The target is ATP--cobalamin adenosyltransferase from Geoglobus acetivorans.

Target sequence: MKKANKTHLFNLELVEKDDLRIETVGSIDEANAFIGLAKTRIKDKKLRGILTDVQIMMFKAGSQCVGGDVKISEGDLKYLLDTINDLQKVVKMPDSFIILEKDEISALLSIARSIVRRAERRAVTLYRNGVVEYLLVEWLNKLSYLMYLMILAVQNGEYESIEL

Starting nanobody, numbered sequentially along the chain: QVQLQESGGGLVQAGGSLRLSCAASAALSRRAIVGWYRQAPGKERAAAAAAWYGIQIYAADSVKGRFTISRDNAKNTVYLQMNSLKPEDTAVYYCAAVDIFARTKPYWGQGTQVTVSS

Folding the sequences together gives this model.
């Protein structure tokens, strides 16, 4: 019997449309699209290059969630860690509570970061269910921090401080 | 609704090669996973190889290294290159596009018969 709330994975497994694998890969694909949009507005060649590399790795993460052979690697995590280290040396870190988003580019990246954080929460559950390795969870965690630094970088340290 | 039609099957000696074609009636969604599936006599249909965004993401252990999926977007055609064929590769081969975010099930055509003689 065919059910309206079900769909097929590429291995022909019939699953619920809210299957956690579909939810996780959907979040990754959505975040990747917003990163792509933001990237089209960024002129800095180095920052565009980083975002392109992130988009490729997000494809690998999505493949992994649906049982593909292409997966996040230790090298992919090292890439994020090295990039985080480099950006930390050049961005102006806030010393107060701020409104992070100053313009359209930073807003698009902030939306994407929020979606990455949602994907991380779902990936934790996939990990606990034995679907993915912890490396994917760690990679998503570091990606969200890298995106925070990217937002600061595209603003050249310009942000609006808030007194609470 | 995109229609897919398989071709390129036939009789081939063990160790030989074949290239299967899967012609789409319109451009396939970039986010759809396109797969080649096979059904040997008495067995259930199973994925042999699959690609996503034009990149191979899966090959079954029994065909890994021998089967390669590729795509020609200009022709709306997906290919399966099968090398070093074995008698156990004998099956009807099907292609399908799976959009895991859509409600639609795979659309199956007639398939194309591959027979590998020893």
């Amino acid at each position: 019997m065919k059910k309206a709330n079900k769909t097929h994975l590429f291995n022909l497994e019939l699953v619920e449309k809210d299957d956690l694998r579909i939810e996780t890969v959907g979040s990754i694909d959505e975040a990747n699209a917003f990163i792509g949009l933001a990237k089209t507005r960024i002129k800095d060649k180095k920052l565009r290059g980083i975002l392109t590399d992130v988009q490729i790795m997000m494809f690998k993460a999505g493949s992994q969630c649906v049982g593909g052979d292409v997966k996040i690697s230790e090298g992919d995590l090292k890439y994020l860690l090295d990039t985080i280290n480099d950006l930390q040396k050049v961005v102006k870190m806030p010393d107060s509570f701020i409104i992070l988003e100053k313009d359209e580019i930073s807003a698009l990246l902030s939306i994407a970061r929020s979606i990455v954080r949602r994907a991380e929460r779902r990936a934790v559950t996939l990990y606990r269910n034995g679907v993915v390795e912890y490396l994917l969870v760690e990679w998503l965690n570091k990606l969200s921090y890298l995106m925070y630094l990217m937002i600061l970088a595209v603003q050249n340290g310009e942000y609006e401080s808030i007194e609470l | 609704q995109v229609q897919l039609q398989e071709s390129g099957g036939g009789l081939v000696q063990a160790g030989g090669s074949l290239r299967l074609s899967c012609a789409a009636s319109a451009a396939l969604s970039r986010r759809a996973i396109v797969g080649w599936y096979r059904q040997a006599p008495g067995k259930e249909r199973a994925a042999a190889a699959a690609a996503w965004y034009g990149i191979q993401i899966y090959a079954a252990d029994s065909v890994k290294g021998r089967f390669t999926i590729s795509r020609d977007n200009a022709k709306n055609t997906v290919y399966l290159q099968m090398n070093s064929l074995k008698p156990e590769d004998t099956a009807v081969y099907y292609c399908a596009a799976v959009d895991i975010f859509a409600r639609t099930k795979p659309y199956w055509g007639q398939g194309t018969q591959v027979t590998v003689s020893s």

Every structure and every change in binding described here was predicted by computation, not measured.

The first design made the mutation Tyr53→Lys in the nanobody's CDR2, where tyrosine had hydrogen-bonded to the target's Asp29 and rested against its Phe59. It ranked higher than the start and became the parent, the best design so far. Lysine formed a salt bridge with Asp29 and still lay against Phe59, although a few CDR3 contacts were lost. Lysine probably suited this spot by offering a charged tip to the acid and a hydrocarbon stem to the ring.

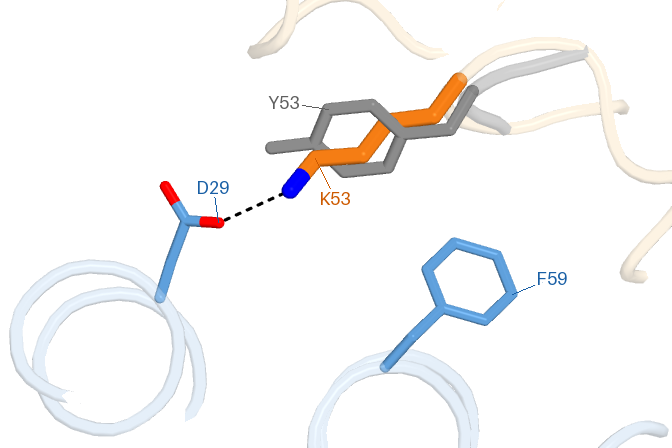
Tyr53→Lys is shown with the old side chain in gray, the new one in orange and target residues Asp29 and Phe59 in blue. Only one of the repeated predictions is pictured each time, with dashes for its possible hydrogen bonds; the text counts only contacts that most of the models share.

The second design combined Gln56→Met + Ile57→His + Val98→Tyr. In CDR2, Gln56 had grazed the target's Val70, while Ile57 had packed against target Phe59 and Ser63 and made a backbone hydrogen bond with Asp69. Val98, in CDR3, had touched target Phe10. This design ranked far lower, with no reliable binding pose. Larger, more polar rings may have fitted poorly at 57 or 98, but their effects could not be separated.

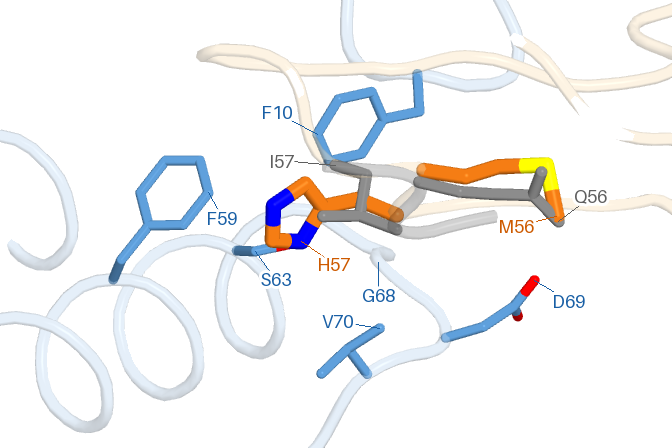
Ile57→His and Gln56→Met appear with target residues Phe59, Ser63, Asp69 and Val70.

Next came Ile33→Asn + Lys53→Gln + Tyr58→Arg. Ile33 of CDR1 and Tyr58 of CDR2 had both leaned on the target's Phe10, and Lys53 had paired with its Asp29. The ranking fell far below the parent's, and the complex could not be modelled with confidence. Removing the positive charge while placing polar groups around a hydrophobic ring plausibly cost both kinds of interaction.

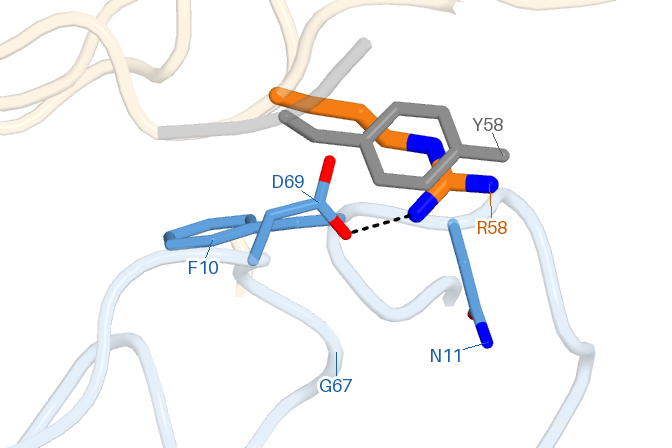
Tyr58→Arg is drawn with target residues Phe10, Asn11, Gly67 and Asp69.

Ile57→Pro + Ile100→Leu + Arg103→Trp altered CDR2 and CDR3 together. Ile57 had bonded to the backbone of target Asp69, Ile100 had met target Val25, and Arg103 had brushed target Thr7. The design ranked much lower and had no dependable pose. Proline lacks an amide hydrogen and restricts the backbone, so it may have disrupted the pairing with Asp69, though it was not tested alone.

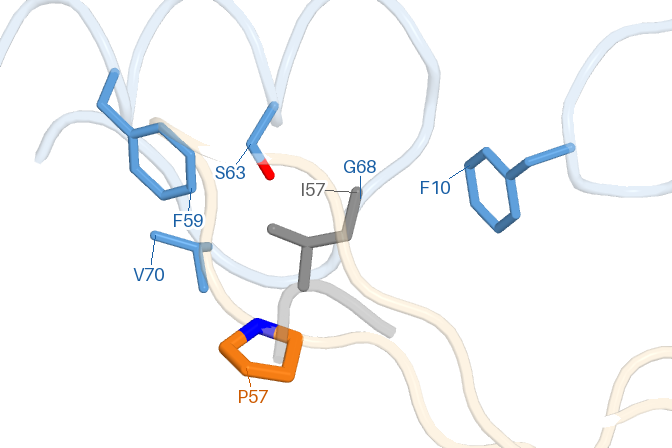
Ile57→Pro is overlaid on the parent's pose beside target residues Phe10, Phe59, Ser63 and Val70.

In Ile33→Trp + Gln56→Lys + Ile57→Leu, the outgoing residues had touched, respectively, the target's Phe10, its Val70 (lightly), and its Phe59, Ser63 and Asp69. This combination ranked far lower, and its placement on the target was uncertain. Both isoleucine replacements were hydrophobic, so size and branching may have mattered, as might the added charge at 56.

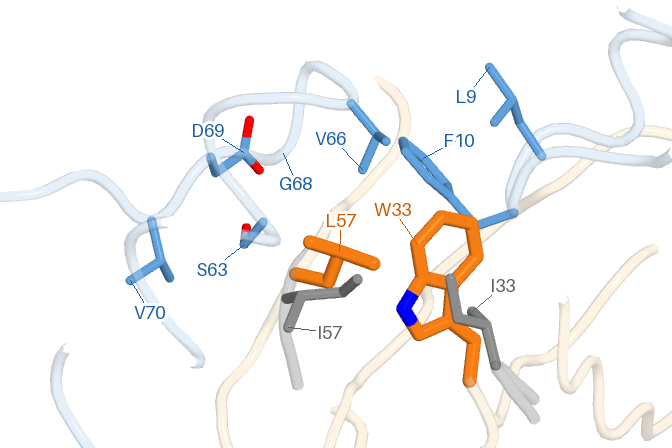
Ile57→Leu and Ile33→Trp are shown near target residues Phe10, Ser63, Val66 and Asp69.

The sixth design, Val98→Leu + Phe101→Leu, changed CDR3, where Val98 had contacted target Phe10 and Phe101 had lain over target Gly26. It ranked higher, and both leucines were carried forward. Leu98 made light contact with the target's His8, Leu9 and Phe10, while Leu101 settled against its Val25. The pair may have fitted these largely nonpolar surfaces better, but neither mutation could be credited alone.

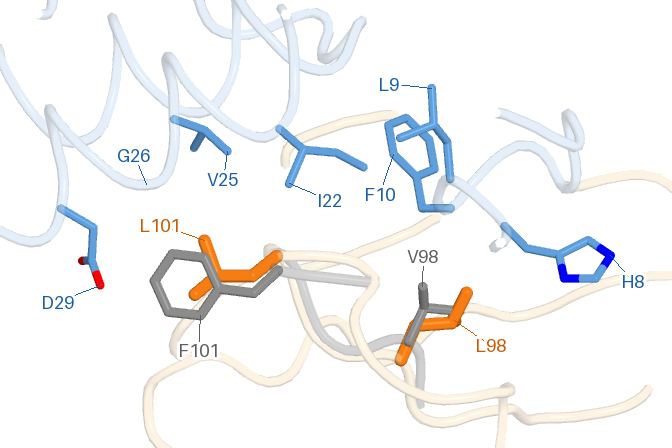
Val98→Leu and Phe101→Leu appear with target residues His8, Leu9, Phe10, Val25 and Gly26.

Tyr58→Gln + Leu98→Ile then replaced two neighbors of the target's Phe10, one packed against it and the other only skimming it. A far lower ranking followed, without a trustworthy pose. Loss of the aromatic surface at 58 was a plausible cause, although the altered branching at 98 could have contributed.

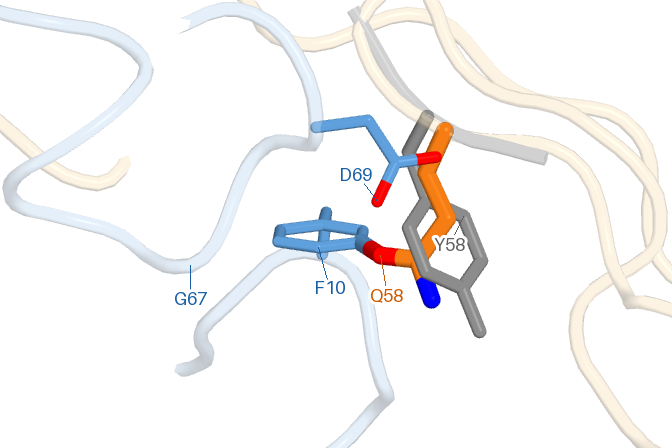
Tyr58→Gln is drawn beside target residues Phe10, Gly67 and Asp69.

Ala102→Pro + Pro106→Ala exchanged two CDR3 residues. Ala102 had touched the target's Thr7 and Ile22, with a backbone hydrogen bond to Thr7, and Pro106 had just reached its His8. The design ranked lower. Pro102 lay against target Lys17 and Ile22 but lost Thr7, and Ala106 made no lasting contact. The missing hydrogen bond, or a change in the loop's preferred shape, may have been responsible.

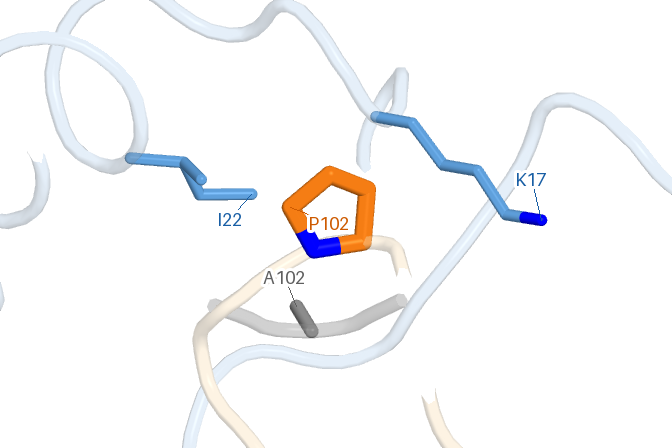
Ala102→Pro is shown with target residues Lys17 and Ile22, the parent overlaid on the new pose.

The ninth design carried only Ile33→Arg, at a CDR1 position that had packed against the target's Phe10. It ranked far lower, and no convincing pose emerged. Here one mutation sufficed. Together with the designs containing asparagine or tryptophan, this suggested that the position needed a compact, nonpolar side chain.

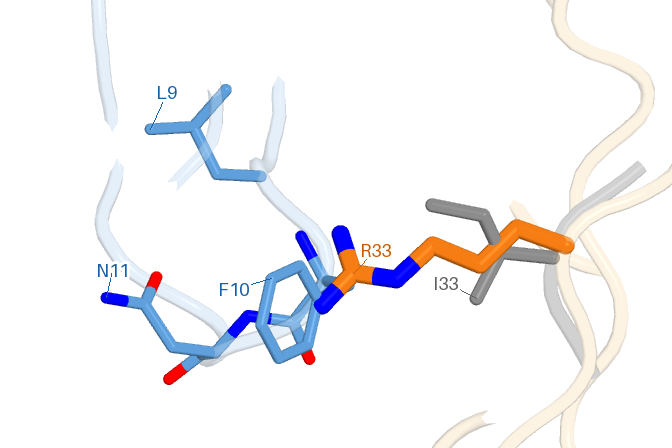
Ile33→Arg is overlaid on the parent's pose near target residues Leu9, Phe10 and Asn11.

Tyr58→Trp was another single mutation, this time on the CDR2 side of target Phe10. It ranked about level with the parent and was not kept. Tryptophan retained Phe10 and also reached the target's Gly68 and Asp69. Either aromatic ring apparently served, and the extra contact brought no clear predicted gain.

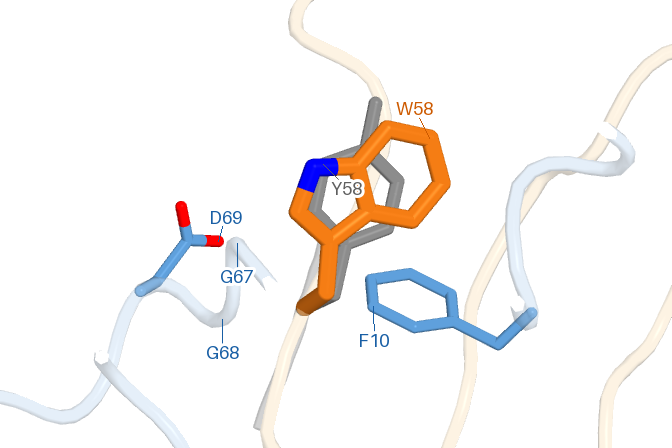
Tyr58→Trp appears with target residues Phe10, Gly67, Gly68 and Asp69.

Trp52→Thr + Ala59→His came next, both in CDR2. Trp52 had spread across the target's Val25, Phe59, Gly62 and Ser63, and the backbone of the nanobody's Ala59 had hydrogen-bonded to target Asp69. The result ranked far below the parent, with its pose unresolved. Glycine leaves room on a helix surface that a broad ring can fill, and threonine was probably too small, though His59 might have shared the blame.

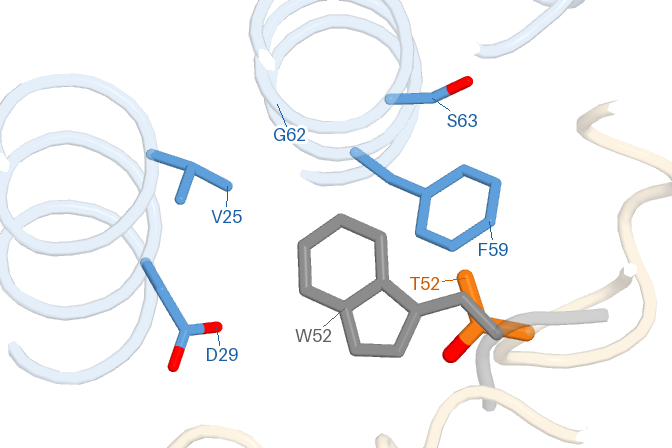
Trp52→Thr is overlaid on the parent's pose with target residues Val25, Phe59, Gly62 and Ser63.

The twelfth design introduced Gln56→Arg, where glutamine had made only glancing contact with target Val70. It ranked lower. Arginine formed a salt bridge with target Asp69, and CDR3 gained contacts with target Thr7, Leu9 and Lys17, but Trp52 lost its contact with target Gly62. The contacts did not clearly explain the drop, although poorer seating of the tryptophan was one possibility.

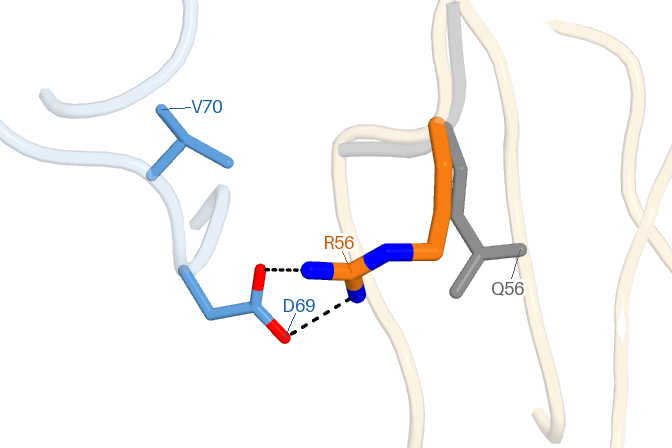
Gln56→Arg is shown beside target residues Asp69 and Val70.

Ala50→Leu + Trp52→Lys changed a small CDR2 residue lying against target Phe10 and the large ring covering the helical surface around target Gly62. This pair ranked much lower and could not be placed confidently. Leucine may have crowded Phe10, and a narrow, charged lysine was unlikely to replace the tryptophan's flat face.

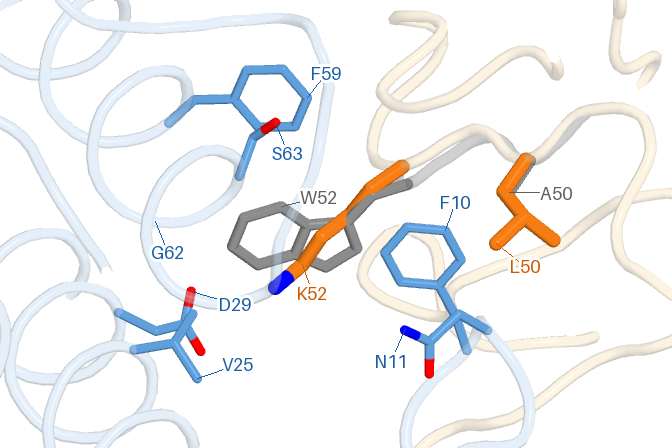
Trp52→Lys and Ala50→Leu are overlaid on the parent's pose near target residues Phe10, Val25, Phe59 and Gly62.

Trp52→Arg + Ala102→Val altered that same ring along with the CDR3 alanine bonded to target Thr7. The design ranked far lower. Arg52 made a salt bridge with the target's Asp29, hydrogen-bonded to its Ser63 and Phe59 backbone, and packed against Phe59, but no longer covered Val25 or Gly62. Val102 had no stable contact. The new polar bonds apparently could not offset the losses at the two positions.

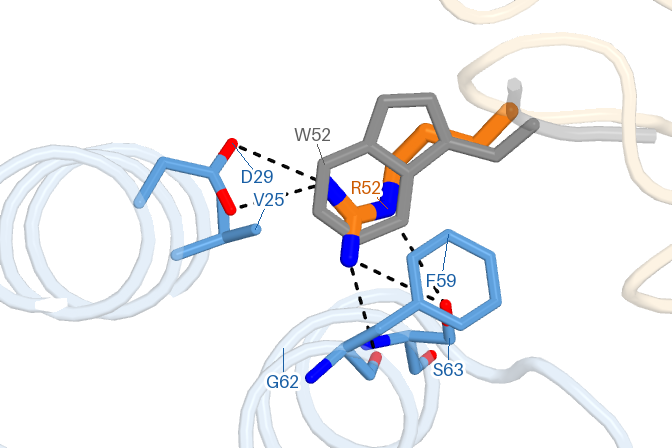
Trp52→Arg is drawn with target residues Val25, Asp29, Phe59, Gly62 and Ser63.

Leu98→Phe + Ile100→Val + Leu101→Lys reworked CDR3. Leu98 had skimmed the target's His8, Leu9 and Phe10, Ile100 had met its Val25 and Val66, and Leu101 had also touched Val25. The ranking was lower than the parent's. The nanobody shifted, bringing Phe98 against target Ile22 and taking framework Tyr37 off target Leu12. Val100 kept only Val25, and Lys101 found no steady partner. Reduced hydrophobic cover at 100 and 101 may have encouraged the shift.

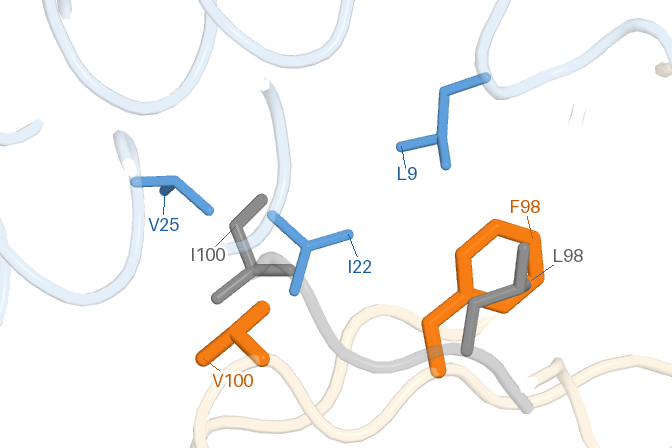
Ile100→Val and Leu98→Phe appear with target residues Leu9, Ile22 and Val25, the parent overlaid on the new pose.

Ile33→Thr + Ile55→Leu + Pro106→Glu involved all three CDRs, at residues that had touched target Phe10, Phe59 and, faintly, His8, respectively. It ranked far lower. Glu106 gained a salt bridge with target Lys2 and a hydrogen bond to His8, and Thr33 still met Phe10. However, Leu55 left Phe59 and only brushed target Val70, Tyr37 and Ala50 lost their packing on Phe10, and Trp52 lost target Gly62. Weakened central packing probably outweighed the new polar contacts.

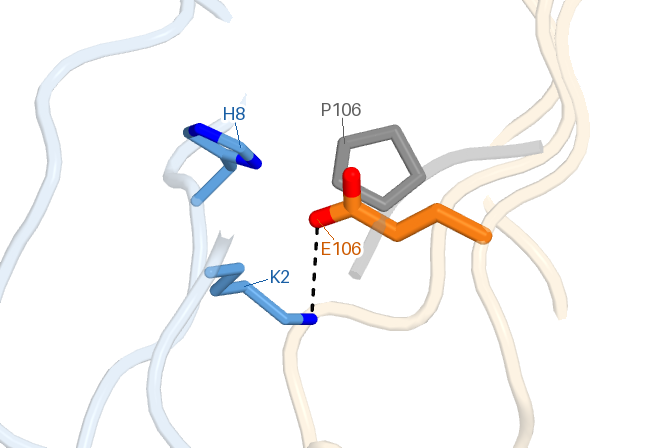
Pro106→Glu is shown with target residues Lys2 and His8.

Arg30→Asp + Arg31→Lys + Leu98→Phe changed CDR1 and CDR3. Arg30 had made no regular contact, Arg31 had barely reached target Asp29, and Leu98 had lightly touched target His8, Leu9 and Phe10. This design ranked higher and replaced the parent. Lys31 formed a salt bridge with Asp29, Phe98 packed against the target's His8, Leu9, Phe10 and Leu12, and Ile57 gained target Val70. Asp30 stayed clear of the target. Charge pairing and fuller packing may both have helped, but neither was isolated, and Phe98 had sat differently in the earlier design that also changed 100 and 101.

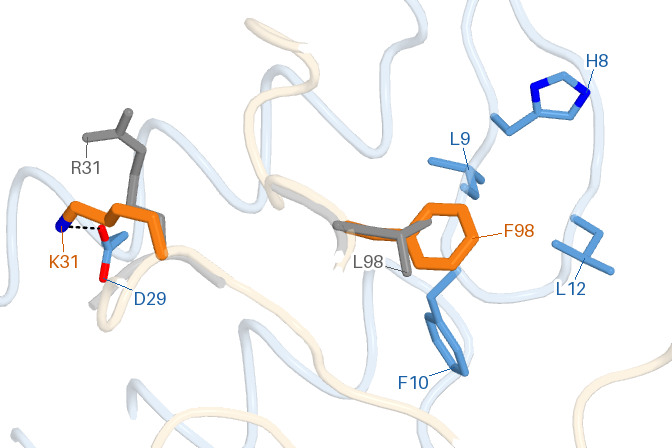
Leu98→Phe and Arg31→Lys appear with target residues His8, Leu9, Phe10, Leu12 and Asp29.

That design was the best overall, ranking far higher than the start with a confidently predicted interface. It carried Arg30→Asp + Arg31→Lys + Tyr53→Lys + Val98→Phe + Phe101→Leu.

Final nanobody: QVQLQESGGGLVQAGGSLRLSCAASAALSDKAIVGWYRQAPGKERAAAAAAWKGIQIYAADSVKGRFTISRDNAKNTVYLQMNSLKPEDTAVYYCAAFDILARTKPYWGQGTQVTVSS

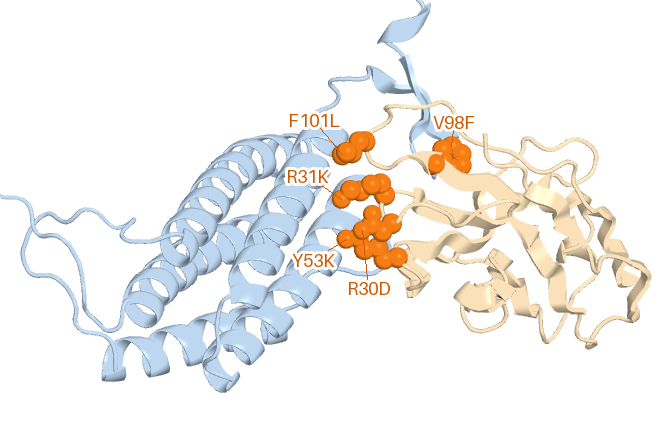
The whole final complex shows the target in pale blue, the nanobody in pale orange and the side chains differing from the start as orange spheres.

The predictions favored a close nonpolar enclosure for the target's Phe10, with compact Ile33 and Ala50, an aromatic residue at 58, and Tyr37 and Phe98, which also joined framework Arg45 and Trp108 around target Leu12. Against the target's helices, they favored broad Trp52 over Gly62, Ile55 and Ile57 on Phe59, and hydrophobic residues at 100 and 101 near Val25. Target Asp29 was best met by lysines at 53 and 31, while target Asp69 was held by the backbone at 57 and 59 and by framework Lys64.

The predictions argued most directly against arginine at 33 or 56. On the weaker evidence of combined mutations, they also disfavored replacing Trp52, Ile57 or Ala102, or putting nonaromatic polar residues at 58. New salt bridges accompanied better predicted binding only when the central packing stayed intact.